A tyrosine set between two serines in a beta strand is the landmark of this site on the target, a bacterial OB-fold domain-containing protein. The binder is a 71-residue miniprotein. Every structure and every effect on binding described here comes from a computational model, and none has been measured.

Target sequence: MTSKLYRPENWSASPLESDSAQLVGGRCARCGNVYFPRSNVCPGCGSREPMAQVLLSRVGKLYSYSVIHVGAPGFKAPYAVGYVDLPDGPRVFGHVDGWEDGPIPLDSSVDIYAGPIGKDREGEELISVRFRPLPSGQVSRGGT

Starting binder sequence: MKRIKLTKEEIEKLPDSARSMVELYIKNGGYAEFYGREDNGYAFDEILEYLKMQAEYDPEAFIEFLKEVAQ

The two are predicted to dock like this:
């Protein structure tokens, strides 16, 4: 299967080839805030110093999402897109799993991974950021 | 659910901006069901980021999508 990674510079390694790939953010040298994606100008303070690369958490909390009912060709609706808060600071956009069986509670813990989001008109699968809700008991293995 | 409609005159100014892309999407009968905090307006931003991703990935298909639905 032929796949194309959206924004490969946003990953520490290709997630198509490595199960250890993580999103890469930028820390501003002047204000210390972490942003995703990295940028040439700090959104918070305007610094033009190069940002230091920061590996971002593979787990975050679902902030919001929308179920899209009409999409472009090759992106078979319906599907969900939304924002996840990472403990590192950034709020990251991606596609959301697990919405089909009812609303996902906001602030649910989610796993961040790379997965399919659609196909181009030649059938090549596009891969980008996806969020997968974690089972509610995963962080409380010793109890409720 | 939120829906926004554009007039034909607005459609003639096909989008140079992110806002126009979202408004054109809604005119095409597009809609989304938002699950979020009412006080933050993220429904618009989520549609916008989705459309920007589509435009970056396959700009010709995206432009044709918007043009077909704007008619």
């Amino acid at each position: 299967m032929t796949s194309k990674l959206y924004r490969p510079e946003n990953w520490s390694a290709s997630p198509l080839e490595s199960d250890s790939a993580q999103l890469v953010g930028g820390r501003c040298a002047r204000c210390g805030n972490v942003y995703f994606p990295r940028s040439n100008v700090c959104p918070g303070c305007g610094s033009r110093e190069p940002m230091a690369q920061v590996l971002l958490s593979r787990v975050g909390k679902l902030y919001s999402y929308s179920v899209i009912h009409v999409g472009a060709p090759g992106f078979k609706a319906p599907y969900a897109v939304g924002y996840v808060d990472l403990p590192d600071g950034p709020r990251v956009f991606g596609h959301v799993d697990g919405w089909e069986d009812g609303p996902i509670p906001l602030d649910s813990s989610v796993d961040i991974y790379a997965g399919p989001i659609g196909k181009d008109r030649e059938g090549e699968e596009l891969i980008s950021v996806r969020f997968r809700p974690l089972p509610s008991g995963q962080v409380s293995r010793g109890g409720t | 659910m939120k829906r926004i409609k554009l007039t034909k005159e607005e459609i003639e100014k096909l989008p140079d901006s992110a806002r126009s892309m979202v408004e054109l999407y809604i005119k095409n009968g597009g809609y989304a069901e938002f699950y979020g905090r009412e006080d933050n307006g993220y429904a618009f931003d989520e549609i916008l980021e989705y459309l920007k991703m589509q435009a970056e990935y396959d700009p010709e298909a995206f432009i044709e999508f918007l043009k077909e639905v704007a008619q």

The model cannot place the starting binder on the target with confidence. The first design mutates the binder at E33V, in its first strand, and F65L, in its fourth helix, and is about as likely to bind, by the model. Neither version has a dependable placement, so there are no contacts to compare, and the start remains the best design so far.

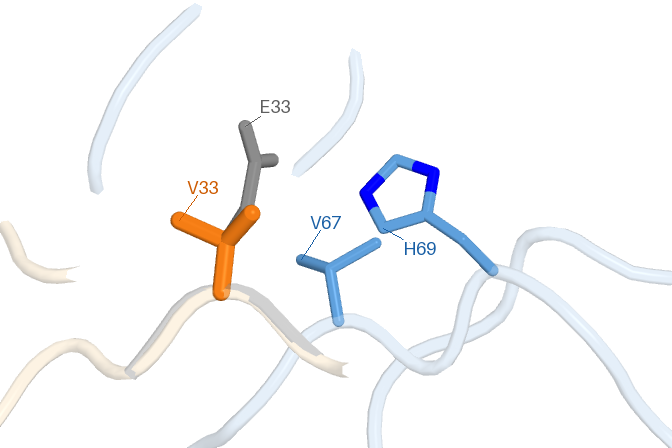
E33V near target Val67 and His69, with the old side chain in gray, the new one in orange and target residues in blue. Only one of the repeated predictions is pictured each time, with dashes for its possible hydrogen bonds; some don't hold up in repeat predictions, and the text doesn't count them.

With D45A and Y57F, both in the binder's third helix, predicted affinity increases. A well-defined complex appears, in which binder Ala45 grazes target Tyr83 and binder Phe57 lies against target Phe75, Lys119, Asp120 and Leu126. Shedding a charge and a hydroxyl may suit these partly nonpolar surfaces, though either mutation could be responsible. Both are carried forward.

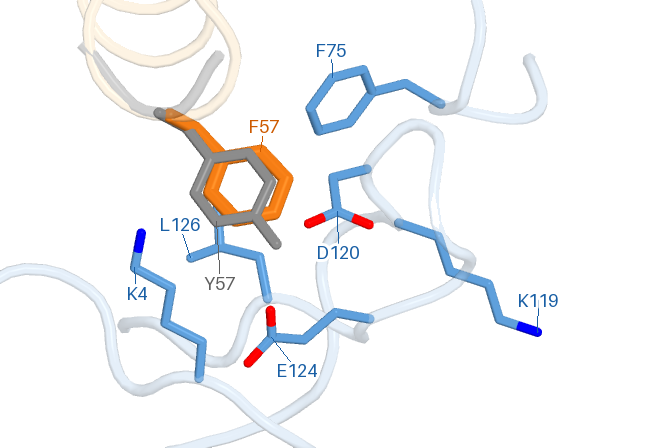
Y57F with target Lys4, Phe75, Lys119, Asp120 and Leu126.

E46L and M53I, in the same helix, make the modelled interaction weaker. The complex is no longer reliably placed. Binder Glu46 had hydrogen-bonded to target Ser64 and Ser66 and the backbone of Tyr65 and Ser66, which a leucine side chain cannot do. Binder Met53 had rested on target Tyr6, Phe93 and Ile117.

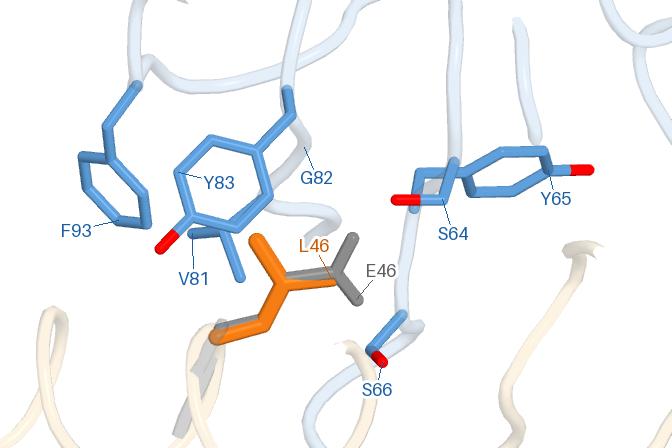
E46L among target Ser64, Tyr65, Ser66, Tyr83 and Phe93.

Pairing E46L with Q54P is expected to reduce affinity. The placement again becomes uncertain. Besides removing the glutamate's hydrogen bonds, this design replaces binder Gln54, which touched target Phe75, with a proline likely to distort the helix.

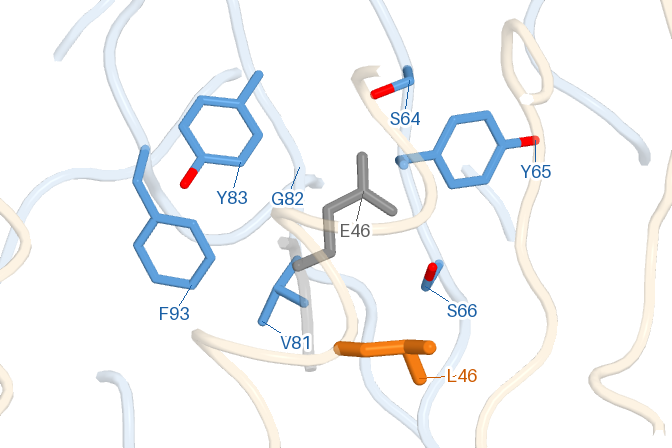
E46L laid onto the earlier design's pose, with target Ser64, Tyr65, Ser66 and Tyr83.

M53Q with F57L leaves predicted affinity about the same. Binder Gln53 gives up target Phe93 but hydrogen-bonds to His95. The smaller Leu57 keeps target Leu126 and meets Tyr6, while losing Phe75, Lys119 and Asp120. Binder Glu60 also gains a salt bridge to target Arg121, so polar gains may offset lost packing. Neither mutation is kept.

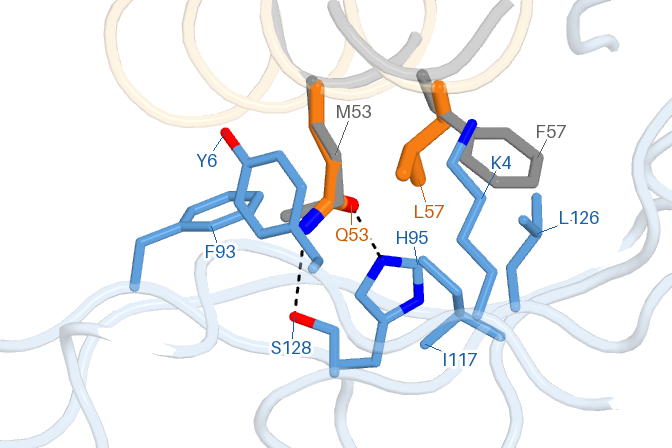
F57L and M53Q with target Tyr6, Phe93, His95, Ile117 and Leu126.

A design carrying Y42K and E49L is less likely to bind, by the model. Its position on the target is unresolved. Binder Tyr42 had sat against target Tyr63 and Tyr83 and hydrogen-bonded to Arg91, which might repel a lysine. Binder Glu49 had touched target Phe93, and its share in the loss is unknown.

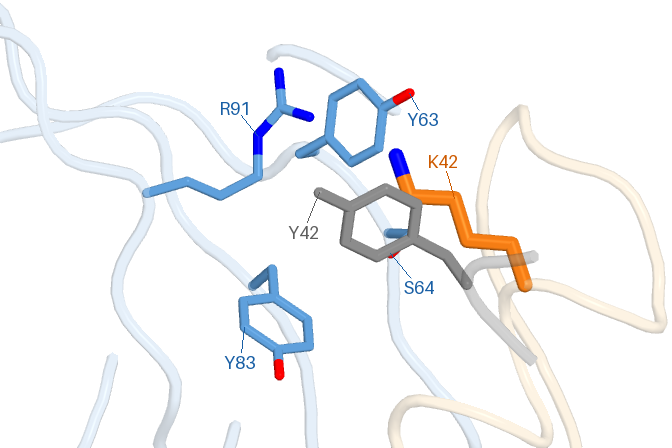
Y42K laid onto the earlier design's pose, with target Tyr63, Ser64, Tyr83 and Arg91.

When E46L comes with Y50F, predicted affinity decreases. No trustworthy complex forms. Binder Tyr50 had contacted target Ile68 and hydrogen-bonded to Tyr79 and the backbone of Ala72. Phenylalanine keeps the bulk without the hydroxyl, so both mutated positions lose their polar anchors.

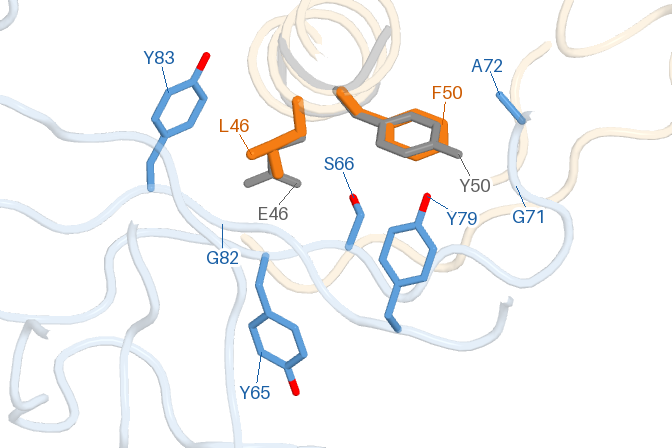
E46L and Y50F with target Tyr65, Ser66, Ala72, Tyr79 and Tyr83.

The modelled interaction gets weaker with E46V and D58E. The model again fails to settle on a placement. Valine cannot replace the glutamate's hydrogen bonds and is a poor helix former. Binder Asp58, in a loop, had only brushed target Asp120 and Arg121, making position 46 the likelier cause.

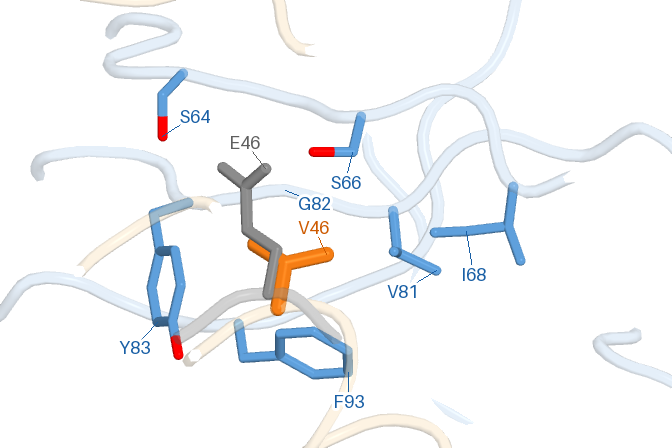
E46V with target Ser64, Ser66, Val81, Tyr83 and Phe93.

Combining F34H, E46L, Y50A and F65W is expected to enhance affinity. Binder Leu46 now nestles among target Tyr65, Ser66, Val81, Gly82, Tyr83 and Phe93. On the binder's strand, His34 trades the phenylalanine's contact with target Ser64 for hydrogen bonds to Ser66 and the backbone of Tyr65, partners that Glu46 used to satisfy. Binder Ala50 gives up the tyrosine's bonds and touches target Val81, while Trp65 adds target Val70 to its contacts with Gly71, Ala72 and Pro73.

A plausible reading is that leucine suits this hollow once histidine takes over the polar duties, perhaps helped by the room alanine leaves. No mutation is tested alone, and all four enter the best design so far.

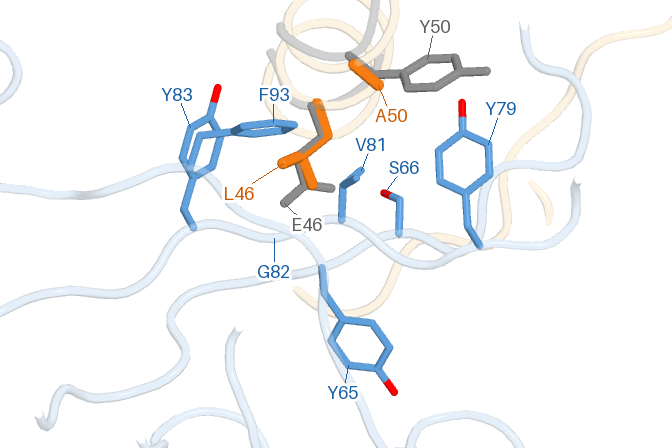
E46L and Y50A with target Tyr65, Ser66, Tyr79, Val81, Tyr83 and Phe93.

L46M, E56K, D58S and E60I together lower predicted affinity. Binder Met46 keeps the leucine's neighbors, so the trouble more likely lies in charge. Binder Glu56 had formed a salt bridge with target Arg7, and Lys56 puts a like charge beside it. Binder Ile60 loses the salt bridge to target Arg121, and Ser58 loses a hydrogen bond to that arginine's backbone.

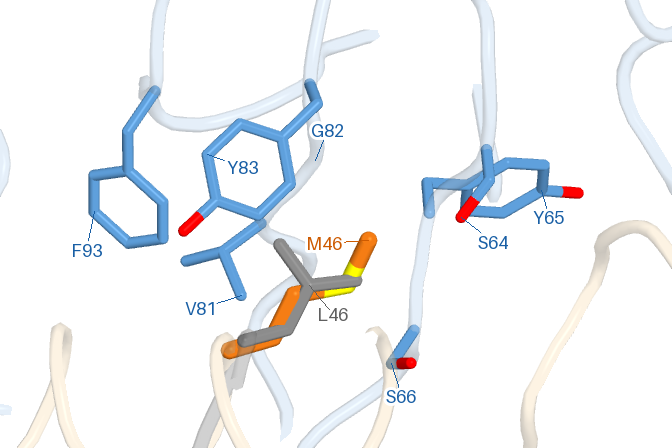
L46M among target Tyr65, Ser66, Val81, Tyr83 and Phe93.

Y42E with M53I makes no appreciable difference to the modelled interaction. Binder Glu42 stays against target Tyr63 and Tyr83 and adds a hydrogen bond to Ser64. The shorter, branched Ile53 keeps target Tyr6 and Phe93 but no longer reaches Ile117 or Ser128. A gain and a loss may be cancelling, and the pair is set aside.

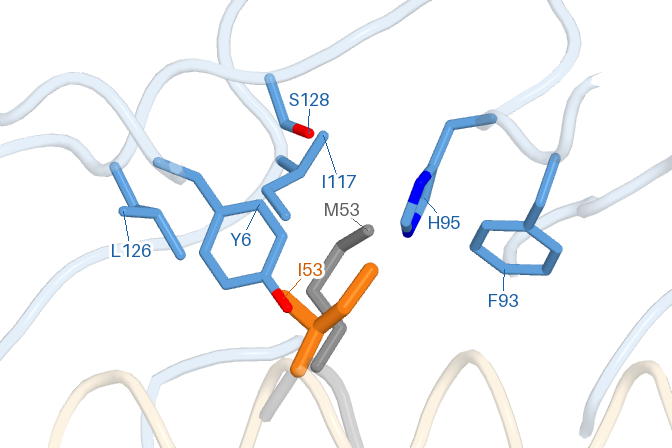
M53I with target Tyr6, Phe93, Ile117 and Ser128.

With Y35Q and Q54P, predicted affinity decreases sharply. The complex loses its defined arrangement. Binder Tyr35 had paired backbone to backbone with target Tyr65 and touched Pro103. Binder Gln54 had hydrogen-bonded to target Tyr79 and the backbone of Ala72. Glutamine at 35 can still pair through its backbone, whereas proline removes those bonds and may bend the helix.

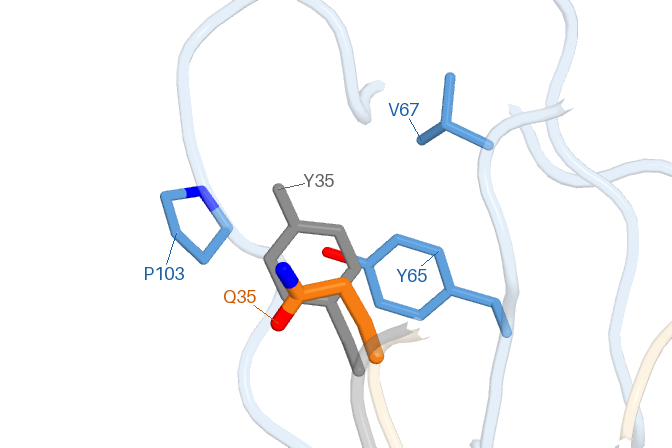
Y35Q with target Tyr65, Val67 and Pro103.

Y25W with Y35Q is about as likely to bind as the best design so far, by the model. Binder Gln35 preserves the strand pairing and swaps target Pro103 for Leu106, which points to the proline as the main problem in the previous design. In the binder's second helix, Trp25 keeps the tyrosine's contacts with target Ile68 and Val70 and adds a hydrogen bond to the Val70 backbone. The pair is not adopted.

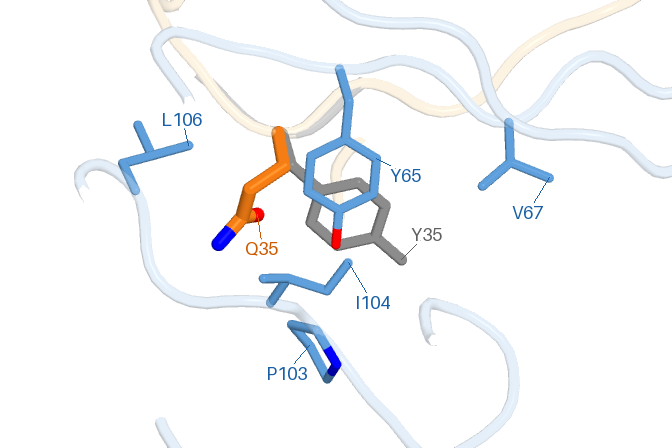
Y35Q with target Tyr65, Pro103 and Leu106.

The set Y31E, E33M, Y35E and Q54A weakens the modelled interaction. Backbone pairing survives, but binder positions 31 and 33 both lose their side-chain hydrogen bonds to target His69. Binder Ala54 still touches target Phe75 yet cannot bond to Tyr79 or Ala72, and Glu35 loses target Pro103. Pairing alone seems insufficient without the polar side chains around it.

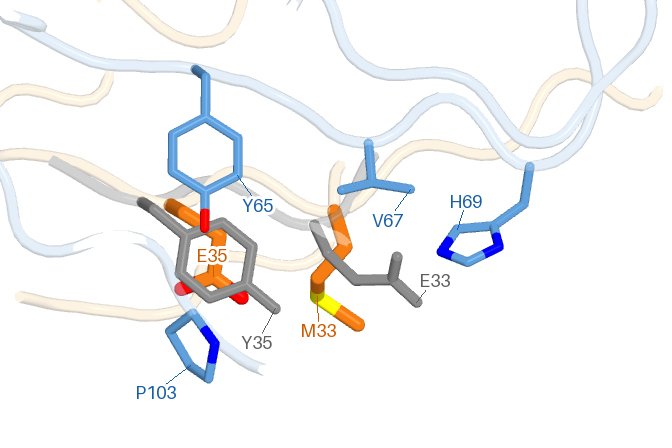
Y35E and E33M with target Tyr65, Val67, His69 and Pro103.

Predicted affinity increases with Y25W and N28A. Binder Trp25 again covers target Ile68 and Val70, its ring NH suited to the hydrogen bond it makes with the Val70 backbone. Binder Ala28 only skims Val70, which the asparagine had touched more fully, but alanine may steady the helix. Since Y25W gave no net gain alongside Y35Q, the credit stays with the pair, and both are kept.

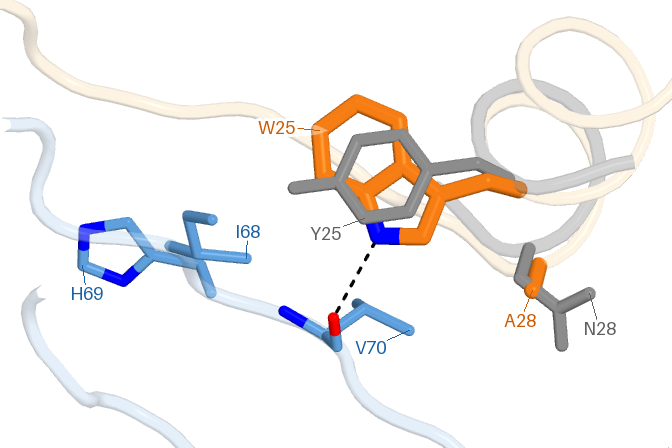
Y25W and N28A with target Ile68, His69 and Val70.

Adding Y35D and Y42E makes the modelled interaction stronger. Binder Asp35 holds the backbone pairing with target Tyr65 and touches Leu106 in place of Pro103. Binder Glu42 exchanges a hydrogen bond to target Arg91 for one to Ser64, staying against Tyr63 and Tyr83. That bond may help, although Y42E brought no net gain alongside M53I. Both mutations join the best design so far.

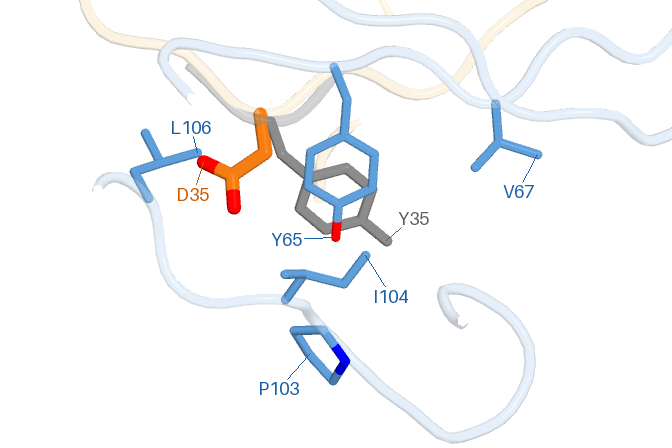
Y35D with target Tyr65, Pro103 and Leu106.

A32L, E42D, M53D and F57Y yield a design less likely to bind, by the model. Binder Asp53 puts a charge by a largely nonpolar patch, scarcely reaching target Tyr6 and Phe93 and losing Ile117 and Ser128, which is plausibly the main cost. Binder Asp42 keeps its bond to target Ser64 but falls short of Tyr83. Binder Tyr57 loses target Lys4, while Leu32 still meets target Ile68.

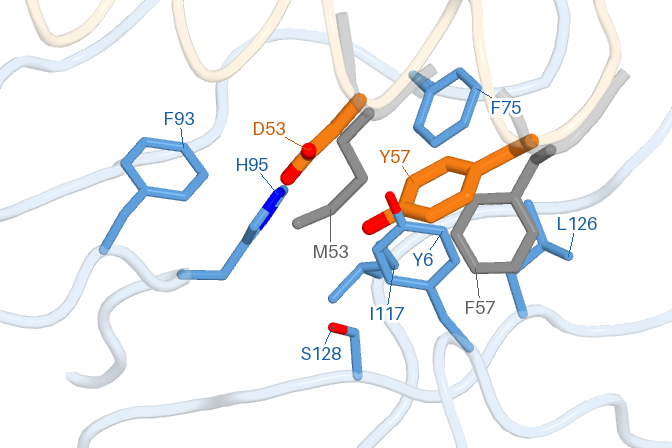
F57Y and M53D with target Tyr6, Phe75, Phe93, Ile117 and Leu126.

D35Q with Q54P is expected to reduce affinity. The complex holds, and binder Gln35 makes the same contacts as the aspartate. Binder Pro54 remains by target Ala72 and Phe75 but loses the hydrogen bonds to Ala72 and Tyr79, and binder Met53 slips from target Ser128. Proline is again the likelier cause, and neither mutation is kept.

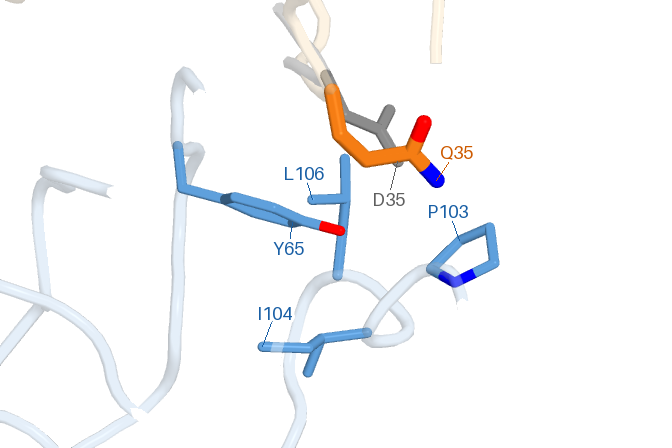
D35Q with target Tyr65, Pro103 and Leu106.

The best design overall carries Y25W, N28A, F34H, Y35D, Y42E, D45A, E46L, Y50A, Y57F and F65W. It has a confidently modelled interface and is far more likely to bind than the start, by the model.

Final binder sequence: MKRIKLTKEEIEKLPDSARSMVELWIKAGGYAEHDGREDNGEAFALILEALKMQAEFDPEAFIEWLKEVAQ

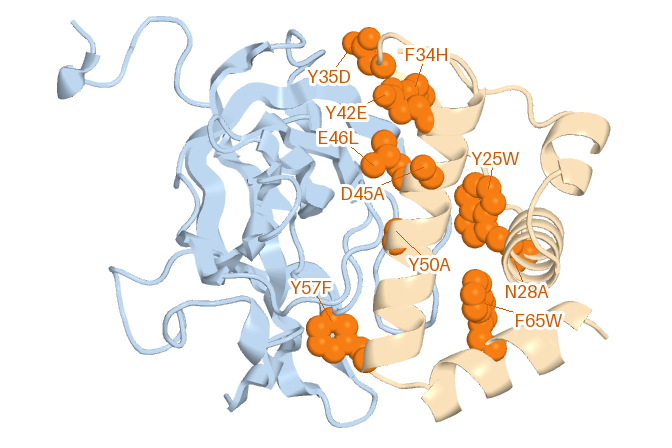
The whole final complex, with the target in pale blue, the binder in pale orange and side chains that differ from the start as orange spheres.

The predictions favor a binder that pairs its backbone at positions 31, 33 and 35 with target His69, Val67 and Tyr65. Position 35 accepts varied side chains, while 31 and 33 appear to prefer ones that hydrogen-bond to His69. Along the third helix, they favor leucine at 46 in the hollow by target Val81, Tyr83 and Phe93, accompanied by histidine at 34 and alanine at 50. Glutamate at 42 and glutamine at 54 supply hydrogen bonds, and methionine at 53 and phenylalanine at 57 cover the patch around target Tyr6 and Ile117. Tryptophans at 25 and 65 fit around target Val70, and acidic residues at 56, 58, 60 and 64 complement target Arg7 and Arg121.

The predictions argue against proline at 54 and, less certainly, against aspartate at 53 and lysine at 42 or 56. They also disfavor making position 46 nonpolar unless another side chain can satisfy target Ser66 and the backbone of Tyr65.